# An antibody Fv against gammaproteobacterial topoisomerase II

The target is topoisomerase II from Gammaproteobacteria, possibly a single domain of it: MARIVIDVNLSAFKYKEMYKGTVKNLVAHSRDGRKVQLPLIAFQKFVTHHGLYGSFEVEFDENKKLIGINKIS

The starting Fv, numbered sequentially along each chain: VH: EVQLVQSGAEVKKPGESLKISCKGSGYSFTNVDIAWVRQMPGKGLEWMGMIPFLLEVERYSPSFQGQVTISADKSITTAYLQWSSLKASDTAMYYCARNDPNYFIPLDYWGQGTLVTVSS VL: DIVMTQTPLSSPVTLGQPASISCRSSQSLDQYPILRPLSWLQQRPGQPPRLLIYKVSNRFSGVPDRFSGSGAGTDFTLKISRVEAEDVGVYYCMQTLNLPYTFGGGTKVEIK

The predicted pose of the binder on its target:
């Protein structure tokens, strides 16, 4: 299992534009410099009127598939 | 208890407009989506689109894009489906259903349905 | 669009006997295990659909334990261990990996 930390800073306007378009994935860089694509819908529970902001610990299984997301700040 | 209550049955003529409603209760409305599903007489289910209430950004199935308008009024916890000009082929049962993204449970509760009949 | 194919189209079953319904997706649903985006719905005659199973195998609130779901990848199964009269209706699988969400064509379960 692997865990990475990503920082997400999407304004409400930007989040709406991604959601309204054909974008299915959030593209983020982990703090260790890797580029990851994660399903936007998996972050929906963390969205507020301000958009999607925070630091997230993202967990992958041994096949590099997403199994967990936790907001850490 | 979670409830989705839809507006009553409609009998319309081709070319008329229509707006039907789906009012939710018994849950927190902030992070859920309302989806609309069509069932033509004797047929299966077709997902038409959805709208999350928090940011009110609607999404459509390509088959329904430009055919209907999905909207919401979160102040009264209500989602809408509307046509500007009905066709006879719009005769169907229309359901609303909610998504609960907190547990990744799609279409967990359904409205009772709104029968729309379009005939000349 | 992800195409969902159900078999059989009709499943006449003797009361108290098992029923099994198959659902196949045109592409794998295993891309994001956190989602597990395969659900089963039941629509009794004259009623709206209701959720039976989500995340492939999780029974929704109030669903009897005679209903079970299984599968992975592109192949999924709903089983009813002992069919009761109240189980008559049409069963749909549904994928929620990609928009638009899509349904199988339905399987009618009836008592013979």
């Amino acid at each position: 299992m692997a865990r990475i930390v990503i920082d997400v800073n999407l304004s409400a306007f930007k989040y709406k534009e991604m959601y309204k378009g054909t974008v299915k994935n959030l593209v983020a860089h982990s703090r260790d410099g890797r580029k990851v694509q994660l399903p936007l819908i998996a972050f929906q529970k963390f969205v507020t009127h301000h958009g999607l902001y925070g630091s997230f610990e993202v967990e992958f299984d041994e096949n590099k598939k997403l199994i967990g997301i936790n907001k850490i700040s | 208890e979670v409830q989705l209550v839809q507006s009553g049955a409609e009998v319309k003529k081709p070319g008329e407009s229509l707006k039907i409603s789906c009012k939710g209760s018994g849950y927190s409305f902030t992070n859920v989506d309302i989806a609309w599903v069509r069932q033509m007489p004797g047929k299966g289910l077709e997902w038409m689109g959805m709208i999350p209430f928090l940011l009110e950004v609607e999404r459509y199935s390509p088959s329904f894009q430009g055919q209907v308008t999905i909207s919401a009024d979160k102040s009264i916890t209500t989602a809408y489906l509307q046509w500007s000009s009905l066709k006879a082929s719009d005769t169907a049962m229309y359901y609303c259903a909610r998504n609960d993204p907190n547990y990744f449970i799609p279409l967990d509760y359904w409205g009772q349905g709104t029968l729309v009949t379009v005939s000349s | 669009d992800i195409v969902m194919t159900q078999t059989p189209l009709s499943s006449p079953v003797t009361l108290g006997q098992p029923a099994s319904i198959s659902c196949r997706s045109s592409q794998s649903l295993d891309q994001y295990p956190i989602l597990r985006p395969l659900s089963w719905l039941q629509q009794r005659p004259g009623q709206p659909p209701r959720l039976l199973i989500y995340k492939v195998s999780n029974r929704f609130s109030g669903v009897p334990d005679r209903f079970s779901g299984s599968g992975a990848g592109t192949d999924f199964t709903l089983k009813i261990s002992r069919v009761e009269a109240e189980d008559v209706g049409v069963y749909y699988c549904m994928q929620t990996l990609n928009l638009p969400y899509t349904f199988g064509g339905g399987t009618k379960v009836e008592i013979k």

All structures and binding effects described here are predicted by computation, and none has been measured.

## Loops facing the target's lysines

Step 1 makes the change heavy N102K in CDR-H3, and the variant ranks level with the starting design, which remains the reference. The asparagine rests against target K45, whereas the lysine only grazes it. Neither the looser contact nor the added positive charge seems to matter much, perhaps because two flexible lysines can keep their tips apart.

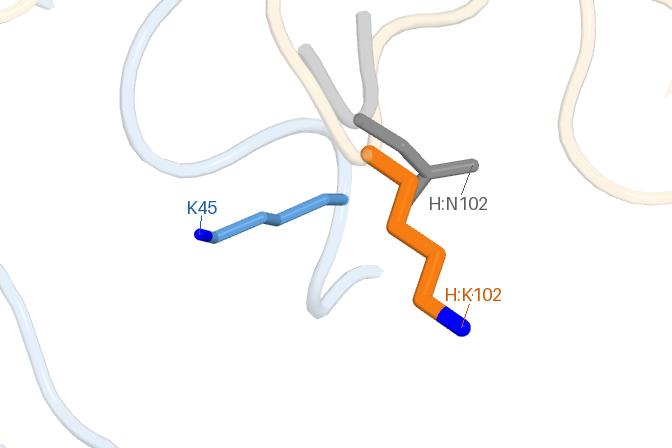
Heavy N102K is shown beside target K45, with the old side chain in gray, the new one in orange and the target in blue. Only one of the repeated predictions is pictured each time, with dashes for its possible hydrogen bonds; the text goes by what most predictions agree on, which may be fewer bonds.

Step 2 combines heavy L55N and R59T in CDR-H2, and computed binding goes down. In the reference, heavy L55 lies against target Y15 and K16, while heavy R59 lies along target Y19 and K20 and hydrogen-bonds to the Y19 backbone. The variant cannot be placed reliably, so its contacts are unknown. Lost nonpolar surface and shorter reach are both plausible causes, and neither change is kept.

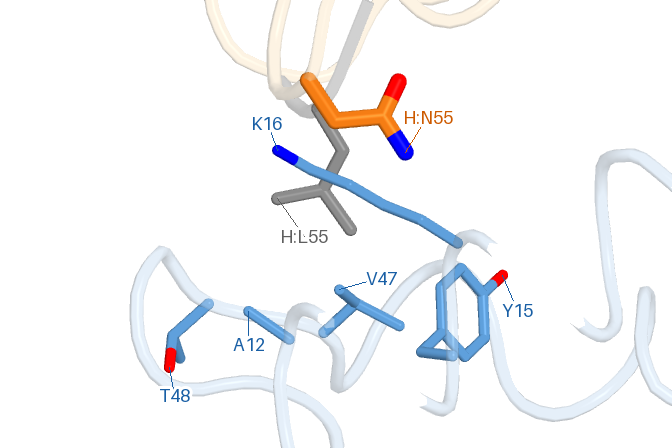
Heavy L55N is overlaid on the reference pose, near target A12, Y15, K16, V47 and T48.

With light D30R in CDR-L1, step 3 ranks lower and is set aside. The aspartate uses its backbone to hydrogen-bond to target K65, and the arginine variant has no dependable modelled position. Arginine has the same backbone groups, so the difficulty presumably comes from placing a long, positive side chain near a lysine.

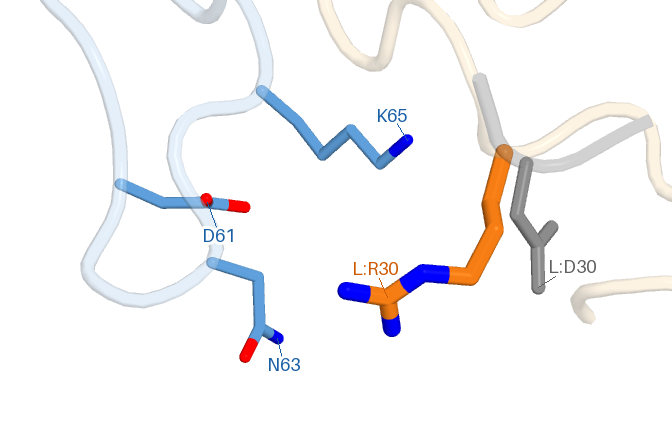
Light D30R appears with target D61, N63 and K65.

## The target helices around Y19 and A42

Step 4 introduces heavy P52N in CDR-H2, and the design ranks far higher. The proline simply sits against target Y19. The asparagine keeps that contact and adds a hydrogen bond to Y19 from its own backbone, while heavy D33 in CDR-H1 also gains a hydrogen bond to Y19. A likely reading is that asparagine lets the loop settle around the tyrosine in a way that proline's constrained ring does not, giving Y19 polar partners as well as cover. This variant becomes the reference.

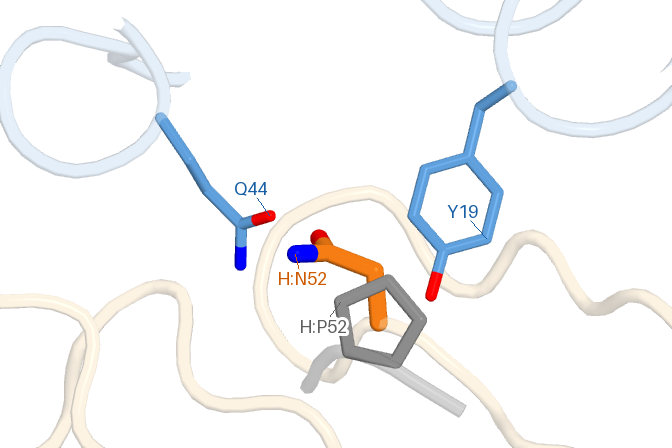
Heavy P52N is drawn with target Y19 and Q44.

Step 5 pairs heavy N102K with heavy F104Y in CDR-H3, and computed binding goes up. In the reference, the phenylalanine touches target I41. The tyrosine instead lies against target A42 and K45 and hydrogen-bonds to the A42 backbone, and light L35 also gains contact with A42. Heavy position 102 only brushes K45, before and after.

Tyrosine offers an aromatic face together with a hydroxyl that can anchor it to exposed backbone. That makes it the likelier source of the gain, given the neutral result of step 1, although F104Y is not tested alone. Both changes pass into the new reference.

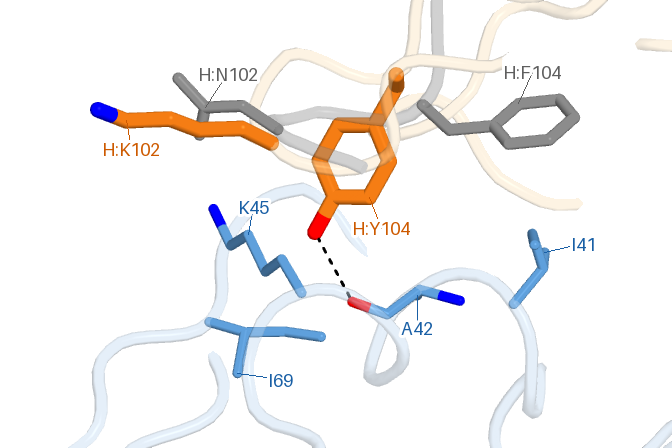
Heavy F104Y and N102K are shown among target I41, A42, K45 and I69.

## The light-chain side

In step 6, light I34Q in CDR-L1 ranks far worse. The isoleucine lies across target L66, I67, G68 and I69, where a loop runs into a strand, and its backbone hydrogen-bonds to that of L66. Glutamine preserves this bond but otherwise touches only I67, and neighbouring light L35 loses target I41 and A42. The backbone bond is evidently not enough. A polar amide probably suits this largely nonpolar patch poorly, and the reference keeps its isoleucine.

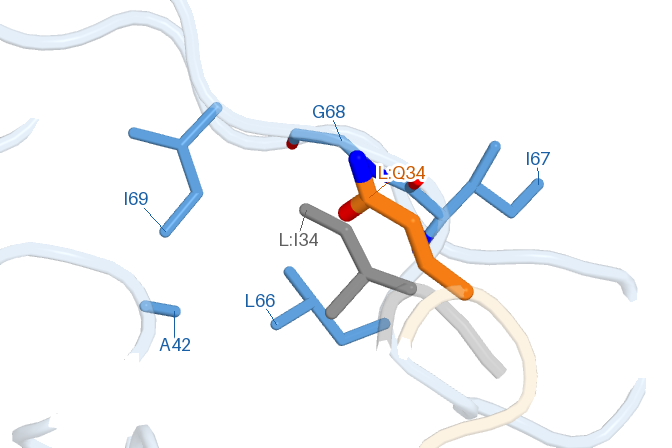
Light I34Q is seen against target A42 and the stretch from L66 to I69.

Step 7 changes CDR-L3 with light T96S and N98Q, leaving computed binding about the same. Light position 96 has no lasting contact with the target as either threonine or serine. Light N98 hardly reaches target K24, whereas glutamine, longer by a methylene group, hydrogen-bonds to it. The pair is not carried forward.

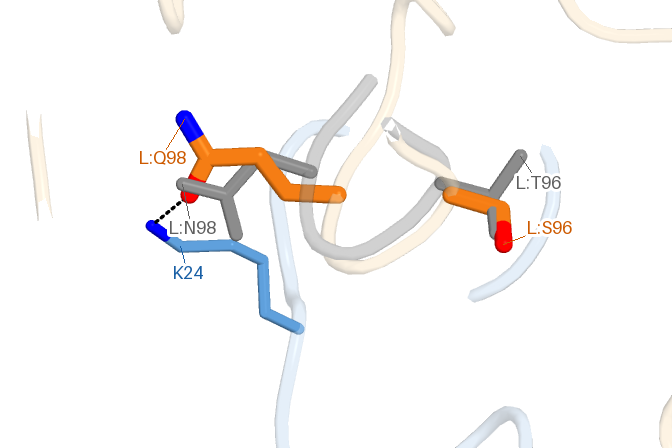
Light N98Q and T96S are shown with target K24.

Step 8 takes light N98Q alone, and the ranking again holds steady. The glancing contact with target K24 once more becomes a hydrogen bond, so T96S is unlikely to be masking a gain in step 7. A bond to a flexible loop lysine may do little more than replace the bonds both partners make with water. The reference is unchanged.

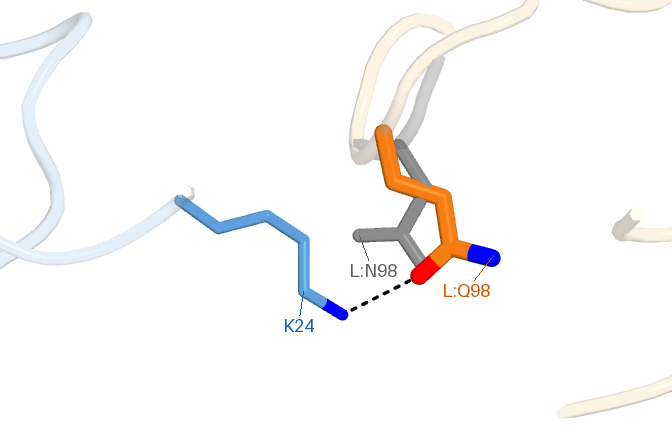
Light N98Q appears on its own beside target K24.

## CDR-H2 and the surrounding loops

Heavy L54I and E56D, both in CDR-H2, make up step 9, which ranks lower. Heavy L54 fits against the target loop of V47, T48 and H49, while isoleucine keeps only T48 and H49. Heavy position 56 makes no steady contact in either form. Heavy L55 gains a hydrogen bond from its backbone to target K16, which does not rescue the variant. Isoleucine branches closer to the backbone than leucine and may fit the loop less well, but an indirect effect of E56D is also possible. Both changes are dropped.

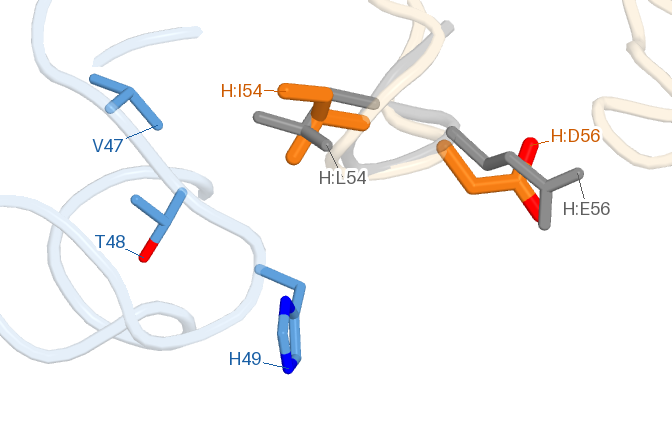
Heavy L54I and E56D are drawn with target V47, T48 and H49.

Computed binding falls in step 10 with heavy V57L. Leucine touches the same target residues as valine, namely K16, Y19 and K20, and the losses appear elsewhere. Heavy N52 no longer rests on target Y19, heavy L55 leaves target V47, and the backbone of light D30 loses its bond to target K65. The larger side chain may wedge against the helix and shift the whole Fv. Valine stays.

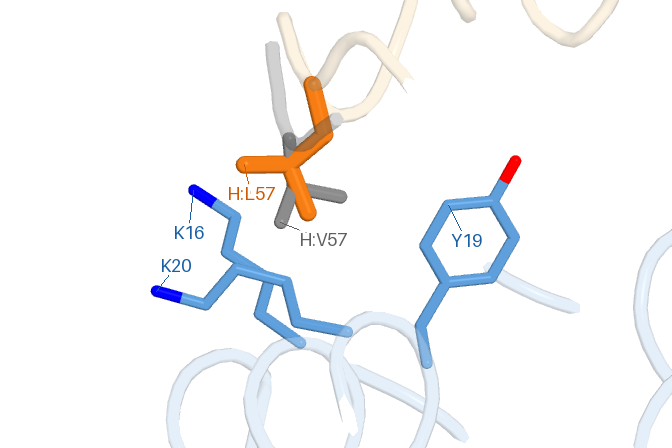
Heavy V57L is shown facing target K16, Y19 and K20.

Step 11, heavy Y103S in CDR-H3, ranks about the same as the reference and is not adopted. Neither residue engages the target consistently. Although it is next to heavy Y104, this aromatic ring appears dispensable for computed binding.

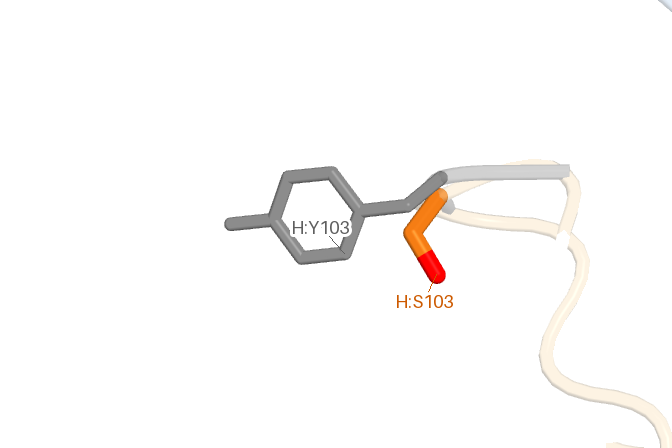
Heavy Y103S is shown with no target residue near enough to draw.

Step 12 makes the change heavy N52I, and the design ranks worse. Isoleucine still lies against target Y19 and also reaches target Q44, but the hydrogen bond from its backbone to Y19 is absent. This refines the lesson of step 4, since merely replacing proline does not secure that bond. Asparagine may allow a local backbone shape that the bulky, branched isoleucine resists, and it remains in the reference.

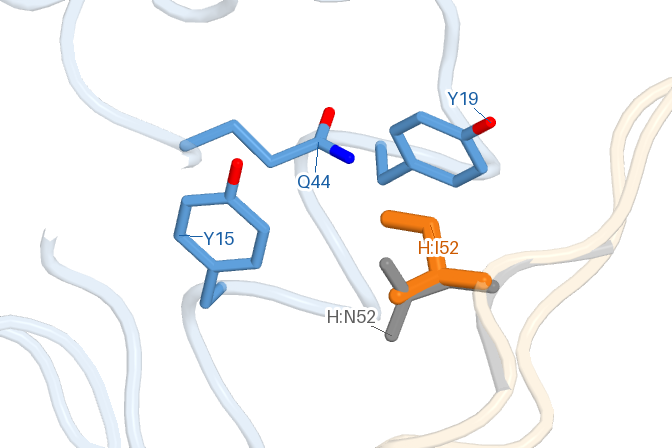
Heavy N52I sits among target Y15, Y19 and Q44.

Step 13 joins heavy P101D in CDR-H3 to light N98S in CDR-L3, and computed binding drops sharply. In the reference, the proline leans on target Q44 and K45, while light N98 only skims target K24. No trustworthy arrangement emerges for the variant, which is discarded. Aspartate might seem a good partner for K45, but it removes a rigid nonpolar ring and brings a charge that is costly to bury. P101D is therefore the stronger suspect, though the step does not separate the changes.

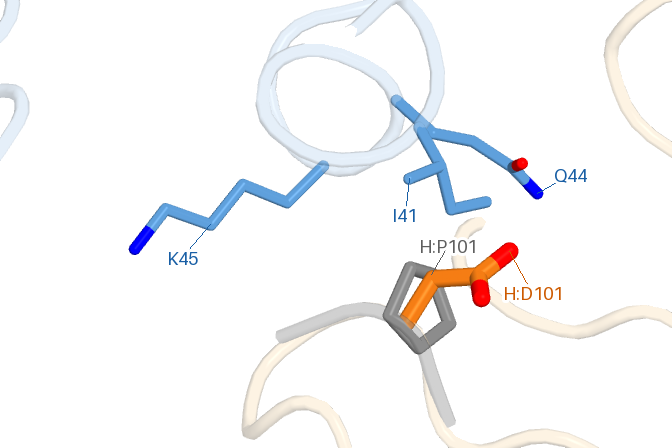
Heavy P101D is superimposed on the reference pose, beside target I41, Q44 and K45.

In step 14, heavy V32Y in CDR-H1 accompanies heavy L54I, and the pair ranks lower. Heavy position 32 finds no stable target contact even as a tyrosine. Isoleucine at heavy 54 again holds target T48 and H49 but gives up V47. The same loss in steps 9 and 14 suggests that leucine's shape matters, although each step includes another change. The reference stands.

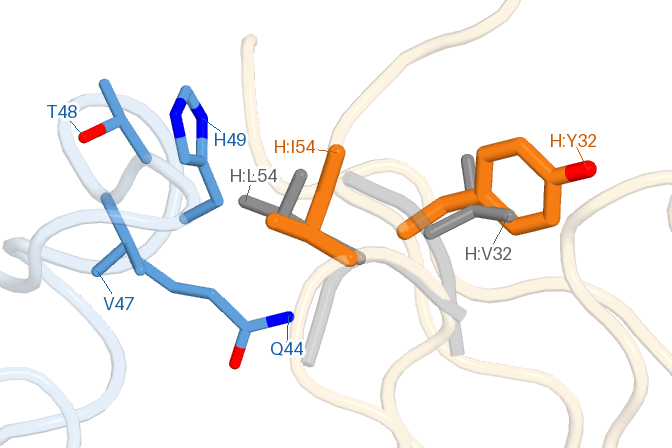
Heavy L54I and V32Y appear with target Q44, V47, T48 and H49.

Step 15 places heavy E58F in CDR-H2; it ranks worse and is not retained. Glutamate and phenylalanine both make only marginal contact with target Y19 and K20, so the contacts do not explain the result. Losing a negative charge near the target's lysines is one possibility.

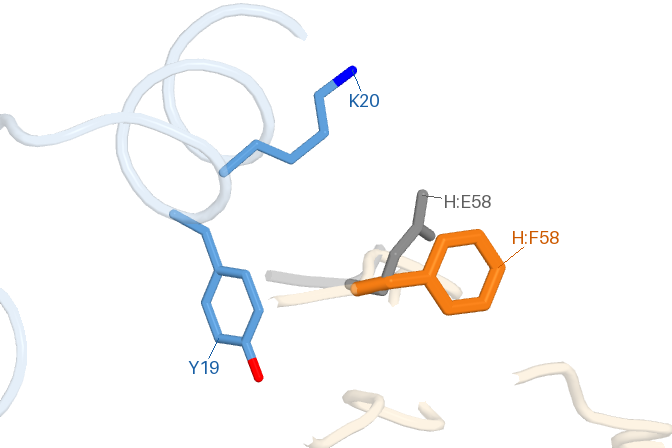
Heavy E58F is pictured near target Y19 and K20.

Heavy R59I, in step 16, leaves the ranking essentially unchanged. Isoleucine continues to cover target Y19 and K20 but cannot make arginine's hydrogen bond to the Y19 backbone. The useful part of the arginine may thus be its hydrocarbon stem, or the lost bond may be offset by removing a positive charge near K20. The reference keeps arginine.

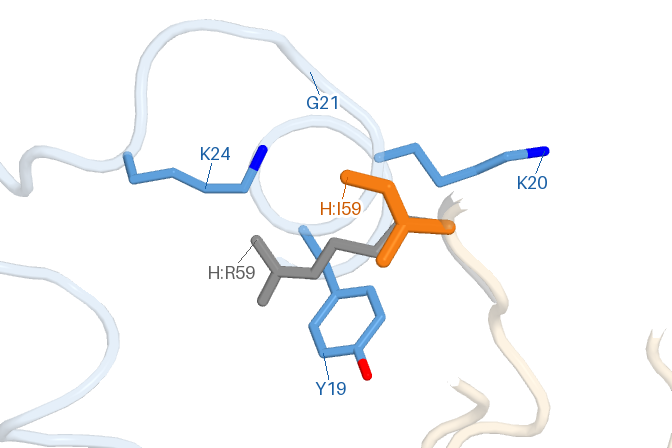
Heavy R59I is shown with target Y19, K20, G21 and K24.

## The target strand and helix faces

Step 17 shortens a CDR-L1 side chain with light I34V, and computed binding stays about level. Valine keeps the backbone pairing with target L66 and still rests against L66 and I67, though it no longer reaches G68 or I69. Unlike glutamine in step 6, it leaves the contacts of light L35 intact. Branched, nonpolar character seems to count for more here than full reach. The change is not taken up.

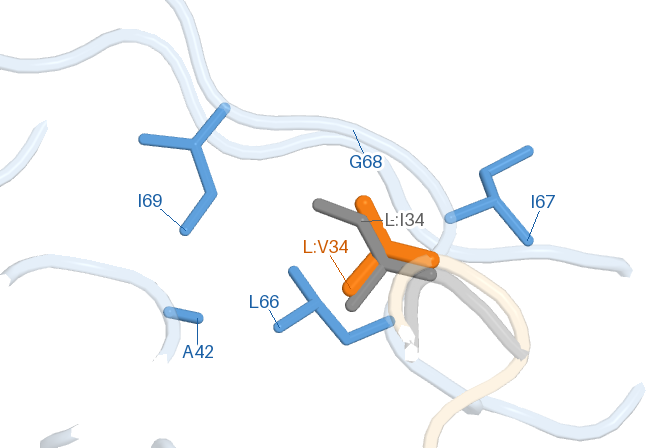
Light I34V is drawn beside target A42, L66, I67, G68 and I69.

Step 18 combines heavy V57F and Y104N, and the variant ranks far lower. Phenylalanine adds target Y15 to valine's contacts with K16, Y19 and K20. Asparagine at heavy 104 loses the tyrosine's hold on target A42 and K45, including the bond to the A42 backbone. Elsewhere, heavy N31 loses its hydrogen bond to the backbone of target V47, heavy D33 loses its bond to target Y19, and heavy N52 no longer lies against Y19. Crowding at heavy 57, as suspected in step 10, and the missing ring at heavy 104 may both contribute. Neither change is kept.

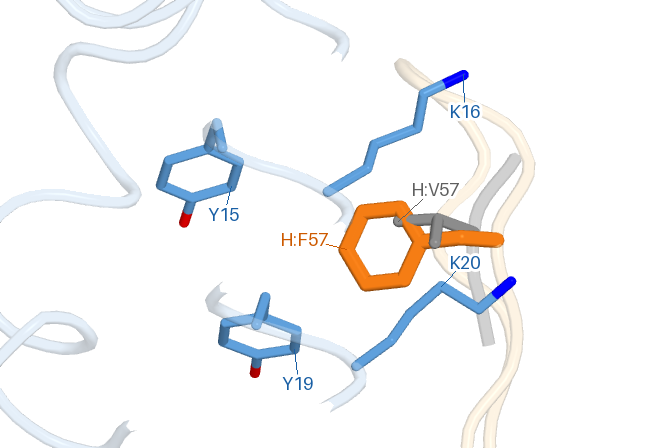
Heavy V57F is seen with target Y15, K16, Y19 and K20.

## The interface as a whole

The best design overall is the reference from step 5, carrying heavy P52N, N102K and F104Y. It ranks far higher than the start, and its interface is predicted with moderate confidence.

Its sequence is: VH: EVQLVQSGAEVKKPGESLKISCKGSGYSFTNVDIAWVRQMPGKGLEWMGMINFLLEVERYSPSFQGQVTISADKSITTAYLQWSSLKASDTAMYYCARNDPKYYIPLDYWGQGTLVTVSS VL: DIVMTQTPLSSPVTLGQPASISCRSSQSLDQYPILRPLSWLQQRPGQPPRLLIYKVSNRFSGVPDRFSGSGAGTDFTLKISRVEAEDVGVYYCMQTLNLPYTFGGGTKVEIK

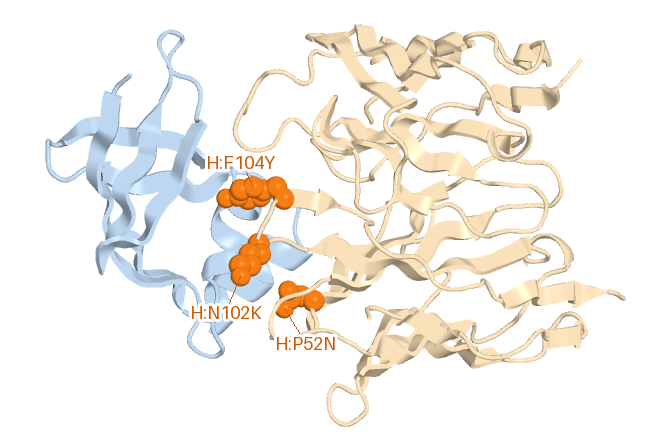
The whole final complex shows the target in pale blue and the binder in pale orange, with side chains that differ from the start as orange spheres.

The predictions favor a binder that surrounds target Y19 with close packing and hydrogen bonds. Asparagine is the best of the residues tried at heavy 52, supported by heavy D33, which bonds to target Y19 and Q44. Heavy 57 does best as a compact valine, while heavy 59 accepts arginine or isoleucine. Leucines at heavy 54 and 55 cover the target's V47 to H49 loop and the helix at Y15 and K16. Along the target helix from A42 to K45, the favored residues are proline at heavy 101 and tyrosine at heavy 104. The evidence for heavy 54, 55, 101 and 104 comes only from paired changes.

On the light chain, the predictions favor isoleucine or valine at position 34, against target L66 and I67, and aspartate over arginine at position 30. Heavy 102 and 103 and light 96 look tolerant, and an added hydrogen bond from light 98 to target K24 brings no evident gain. The changes to avoid are a polar side chain like glutamine at light 34, extra bulk at heavy 57, and replacing the acid with arginine at light 30 or with phenylalanine at heavy 58.